Fitting a nanobody to a bacterial Tr-type G domain

The target is a bacterial Tr-type G domain-containing protein, possibly just one domain of it. The binding site spans strands, loops and helices, mixing hydrophobic side chains with many acidic ones. Our binder is a nanobody, and both chains are numbered sequentially, without an antibody numbering scheme. All structures and effects here are computed rather than measured, and real binding may differ.

Target sequence: MGSPLSGTRIAVIGHRSANLEGVAAAIPDAFATSIAFDENLSYEFAEFAAVVLAISAHEGAPNTLIKAWEEIAEFQVPRMILVTKIDEPEADFDEAVLIARRMFGEGVTPYLVLHDDEGKPCALIDLENLTIRDYSSGTLVIKPSDEDHRALVQEFSEEYLEAIADLDDSRFATGLFVPIIPFSHTLHLGEVELSTYLNEILER

Starting nanobody: QVQLQESGGGLVQAGGSLRLSCAASGNIFSRSIVGWYRQAPGKEREFVAGILQSRTGYADSVKGRFTISRDNAKNTVYLQMNSLKPEDTAVYYCAAFNDIDDEYYWGQGTQVTVSS

Modelled complex:
């Protein structure tokens, strides 16, 4: 019989250079995950519980991904964009966010990427809660921020909060909130954020 | 250890311009979040401007008048201050956030005085 897995099926789509396998490896075992490269987009995406589009920090997306995304968005499928390979030299997450928004016509980022003294991504600033999500030890540690930190990022946080203020429901599982988040399989950065969004689907 | 040093402060007439510089030991500014803060006598320190990679942000009181920028080759962040007002008089501090220790590296400060 056809699978009753609409609540547990996740599609990971993207170009082969965007490390779709690394993204799929980070998806919780509770989900049945399918990988679809841009040249083989034959799925009925309205049947998936969520779609994760992976783009690399260095490369654009093929037109076939843009068309697929438009279809997914029309059905209001819970959907997100992962910017992969942020650990590579010259990667610029903020620039990749701007490019992704231009190409796909939507999305907001809840995070800024912090780098250590050697220029390596090591933590995220959570723009909604103004906490620091520290990956530098190899295990995520969430730290509060002080008043000087909040002042430093306040304008970025205000821009984010304004971007989501008009949403009736800003939960990922509704399909109205479309996060764009940083991801590195090598650093395991972004893996907890990804799983947290996807787990909202299990809680609905 | 990252050490920060501000320079470029001084006395200027209202309507004038100054450019502040913040030089860092090491190559921290290319990918770090860096900010300018200021503190007038008897007041709390307040945010002025910040930069992270390609993103910049400003306090409302300075928007349109101040510009933050970075020269990665010199490991230096600048604050170009135009159309200065007496209310801009303060000690200006450069700060870089240390994401590992959850602490800021602060410079010693540079005085800016805007006369009427």

Each variant is compared with the parent sequence, the best design up to that point.

If Q53N is made in CDR2, the nanobody is predicted to bind better. Q53 only grazes the target around D92 and H115, whereas N53 hydrogen bonds to H115 and the backbone of V113. The shorter side chain probably places its amide better against this strand. The variant becomes the parent sequence.

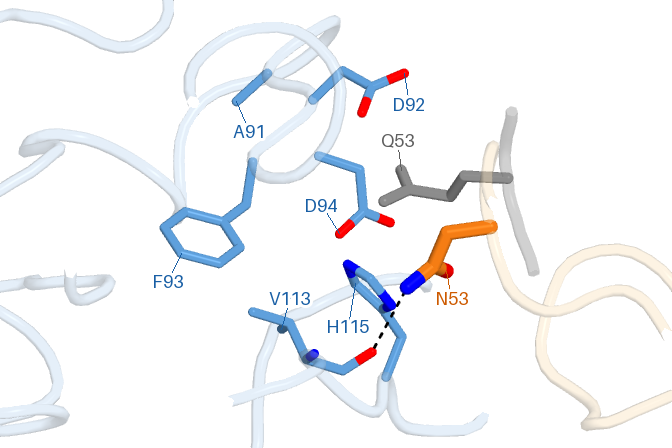
Q53N near target D92, V113 and H115, with the old side chain gray, the new one orange and target residues blue. Here and below, any dashes link polar atoms that lie close in one sampled model; the discussion ignores those that don't recur across predictions.

The predicted affinity of S32Y+L52V+D101R is higher, and all three replacements carry forward. In CDR3, D101 sits beside the like charge of target D117, while R101 forms a salt bridge with it. Nanobody D102 also gains a salt bridge to target K143. In CDR2, V52 keeps the leucine's contact with target L112 and trades L114 for F156. In CDR1, Y32 brushes D117, where serine had no steady contact. Relieving repulsion is an appealing explanation, but no replacement is tested alone.

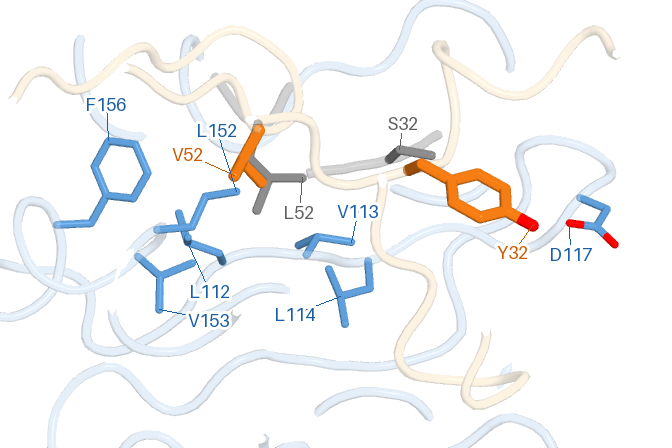
L52V and S32Y with target L112, L114, D117 and F156.

If we introduce Y32F+S54A+T56S, we can expect steady binding, so the parent sequence stays. F32 loses the faint contact with target D117. In CDR2, A54 gives up serine's hydrogen bond to target D92, and S56 skims F156 just as threonine did. The lost interactions seem to matter little.

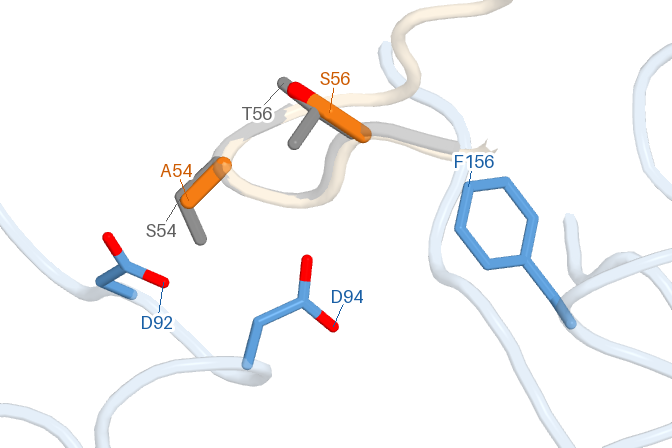
S54A and T56S with target D92, D94 and F156.

In the model, G35R+G57Y+D99G looks like a far worse binder and is dropped. The original glycines, in CDR1 and CDR2, lie lightly against the target helix carrying L152, E155 and F156. D99, in CDR3, rests against target I132 and H149 and hydrogen bonds to H149 and the K143 backbone. Crowding at the glycines or loss of those bonds could be responsible, but the variant yields no reliable complex to inspect.

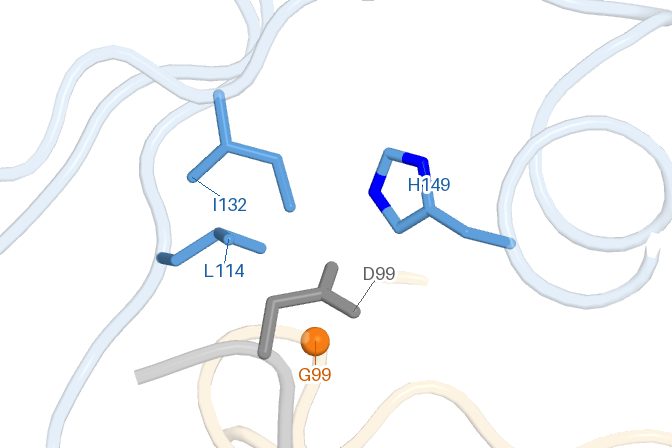
D99G with target L114, I132 and H149.

The predicted effect of I33D+N53G+S54G is that binding gets much weaker, and the parent sequence is kept. In CDR1, I33 lies against target L114 and L152. D33 hydrogen bonds to H149 but leaves L114 and puts a charge beside L152. The glycines surrender hydrogen bonds to target V113, H115 and D92. A poorly placed charge and a looser CDR2 may both contribute.

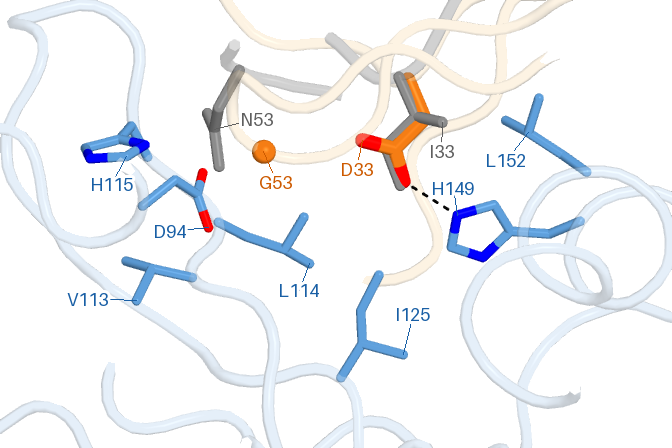
I33D and N53G with target V113, L114, H115, H149 and L152.

For D99F, computed binding is lower, and the replacement is set aside. The ring keeps contact with target I132 and H149 and adds L114 and I125, but loses the aspartate's hydrogen bonds. Nanobody F97 also loses contact with target D148 and L152, and the D102 salt bridge disappears. The hydrophobic gain apparently falls short of these costs.

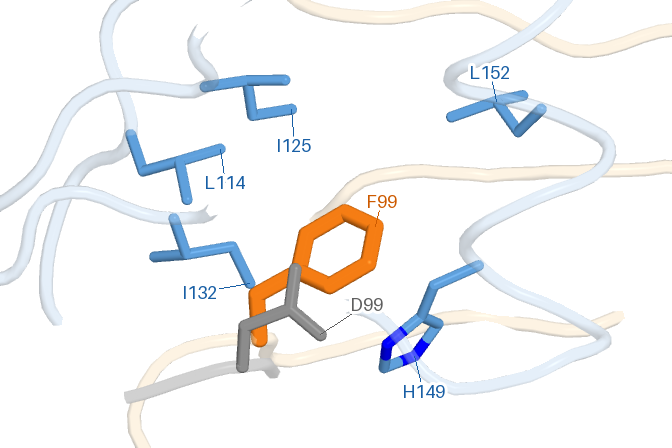
D99F with target L114, I125, I132 and H149.

If V52W+G57Y+I100H is made, the nanobody is expected to bind far worse, so the parent sequence stands. V52 originally nestles against target L112 and F156, G57 lies near F156, and I100 in CDR3 leans on C122. The larger rings may not fit, but the model cannot place this variant with confidence, leaving the cause open.

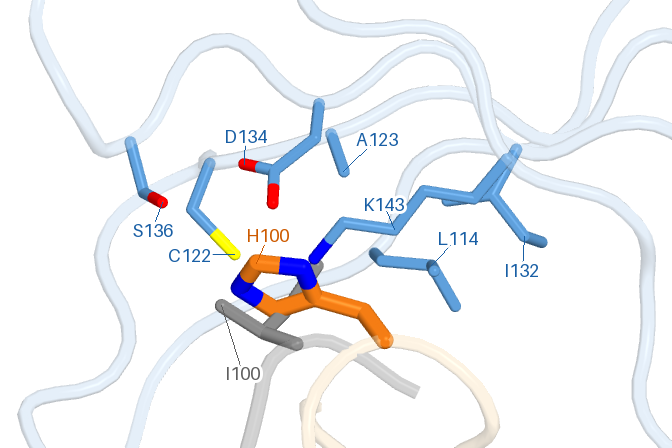
I100H with target C122, D134, S136 and K143.

The modelled affinity of T56F+D99L+D102E is about the same as that of the parent sequence, which we retain. F56 reaches target F156 no better than threonine. L99 exchanges the aspartate's hydrogen bonds for contacts with target L114 and I125, and E102 lets go of K143. F99 touched the same residues as L99, so perhaps leucine fits more comfortably, though the accompanying replacements blur the comparison.

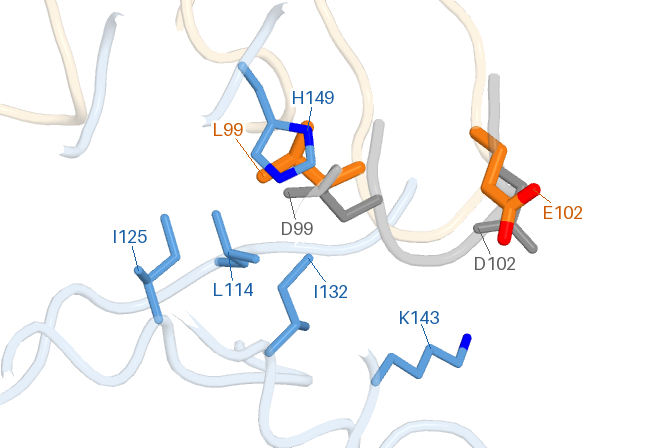
D99L and D102E with target L114, I125, I132, K143 and H149.

If we introduce I100H alone, the prediction is much looser binding, and it is not kept. Like isoleucine, histidine touches target C122, and its backbone even gains a hydrogen bond to K143, although nanobody D102 loses its salt bridge. These contacts hardly explain so large a drop. The replacement could by itself account for the V52W+G57Y+I100H result.

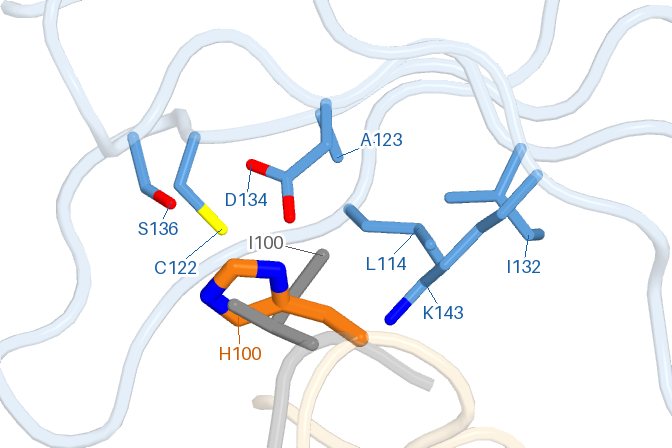
I100H with target C122, A123, I132 and K143.

N53S+S54H+I100Y looks like a far worse binder in the prediction and goes no further. S53 hydrogen bonds to target D92 instead of V113 and H115. H54 keeps serine's bond to D92 and adds contacts with E95 and L98. Y100 spreads beyond C122 to D116 and S136, while nanobody D99 loses its bond to the K143 backbone. A ring at 100 may again be unwelcome, but losing N53 is also suspect.

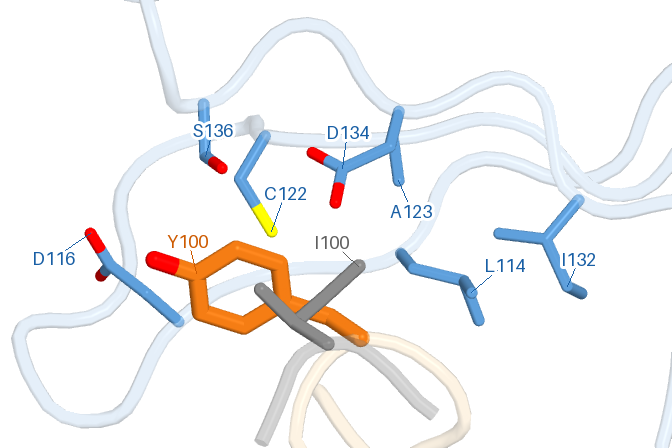
I100Y with target D116, C122 and S136.

The expected effect of D102E alone is weaker binding, so aspartate stays. Glutamate has the same charge but does not hold the salt bridge to target K143, suggesting that length matters. Nanobody D99 loses its bond to K143 too, and framework W106 leaves target D148. The other replacements in T56F+D99L+D102E may have offset this cost.

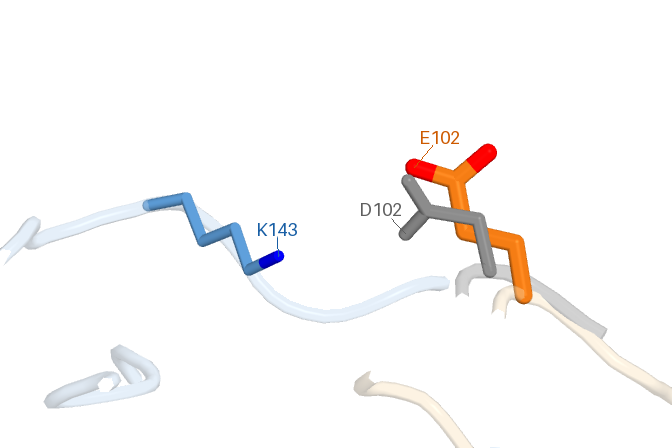
D102E with target K143.

For S54R, predicted binding is steady, and the parent sequence is unchanged. Arginine turns serine's hydrogen bond with target D92 into a salt bridge. Competition from water and the cost of fixing a flexible side chain may cancel any benefit.

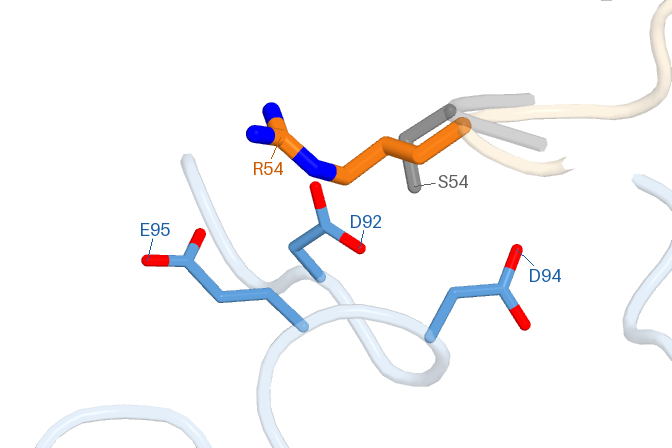
S54R with target D92, D94 and E95.

If I33A is made, the nanobody should bind about equally well according to the model, and I33 is retained. Alanine loses the packing against target L114 and only grazes H149 and L152, while the backbone of nanobody I100 gains a bond to K143. Bulk seems dispensable here, so the earlier I33D+N53G+S54G result more likely reflects the added charge or the CDR2 replacements.

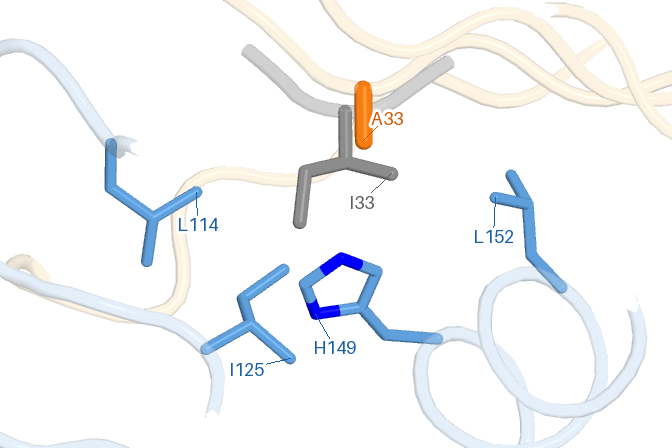
I33A with target L114, H149 and L152.

The predicted affinity of D99N is lower, and it is not carried forward. Although similar in size to aspartate, asparagine rests against target L114 and loses the interactions with I132, K143 and H149. Nanobody R31 also loses contacts with target D117. N99 seems to secure neither the hydrogen bonds of D99 nor the broader packing of L99.

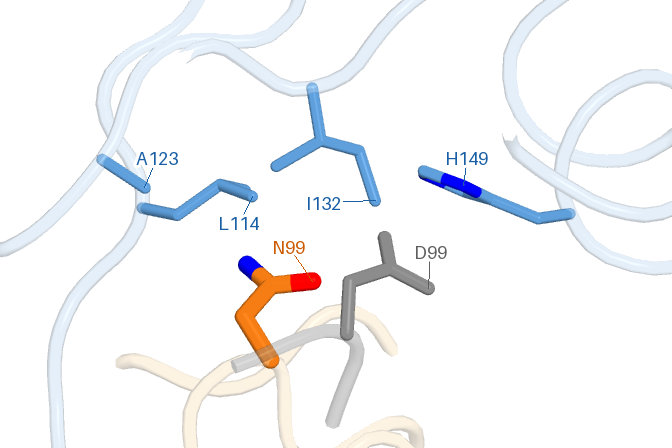
D99N with target L114, I132 and H149.

If we introduce F29S in CDR1, the model anticipates tighter binding, and this variant becomes the parent sequence. Neither side chain makes steady contact with the target, though framework F47 gains a contact with target E155. The contacts do not explain the gain, which might come indirectly from loop shape.

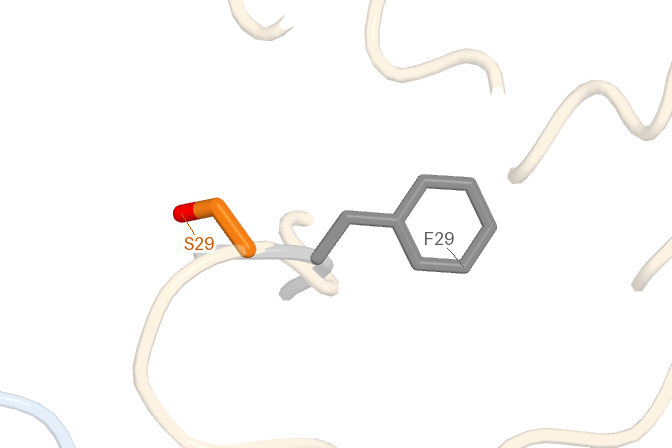
F29S, with no target residue close enough to be drawn.

The best design overall is F29S+S32Y+L52V+Q53N+D101R. It is predicted to bind far better than the starting nanobody, with moderate confidence in the modelled interface.

Final nanobody: QVQLQESGGGLVQAGGSLRLSCAASGNISSRYIVGWYRQAPGKEREFVAGIVNSRTGYADSVKGRFTISRDNAKNTVYLQMNSLKPEDTAVYYCAAFNDIRDEYYWGQGTQVTVSS

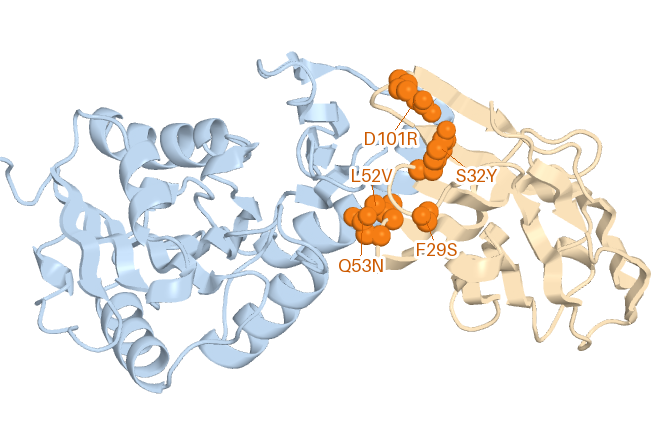
The final complex, with the target pale blue, the nanobody pale orange and side chains that differ from the start as orange spheres.

For this target, the predictions favor a precisely fitted CDR3: aspartate at 99 for target H149 and K143, isoleucine at 100 against C122, and aspartate at 102 to pair with K143. Leucine may be tolerated at 99. They also favor N53 against the V113 backbone, serine at 29 and, on evidence from a combined variant, V52 against L112 and F156 and R101 facing D117.

Around these, nanobody R31, R45 and R55 pair with target D117, D148 and E159, while Y37, F47, F97 and W106 cover the helix from D148 to E155. These positions are never varied, so their importance is inferred from contacts alone. Positions 33, 54 and 56 appear more forgiving.

The predictions argue against histidine at 100, phenylalanine or asparagine at 99, and glutamate at 102. Tyrosine at 100, a charge at 33, losing N53 and bulk at 35, 52 or 57 also merit caution, although each is seen only alongside other replacements.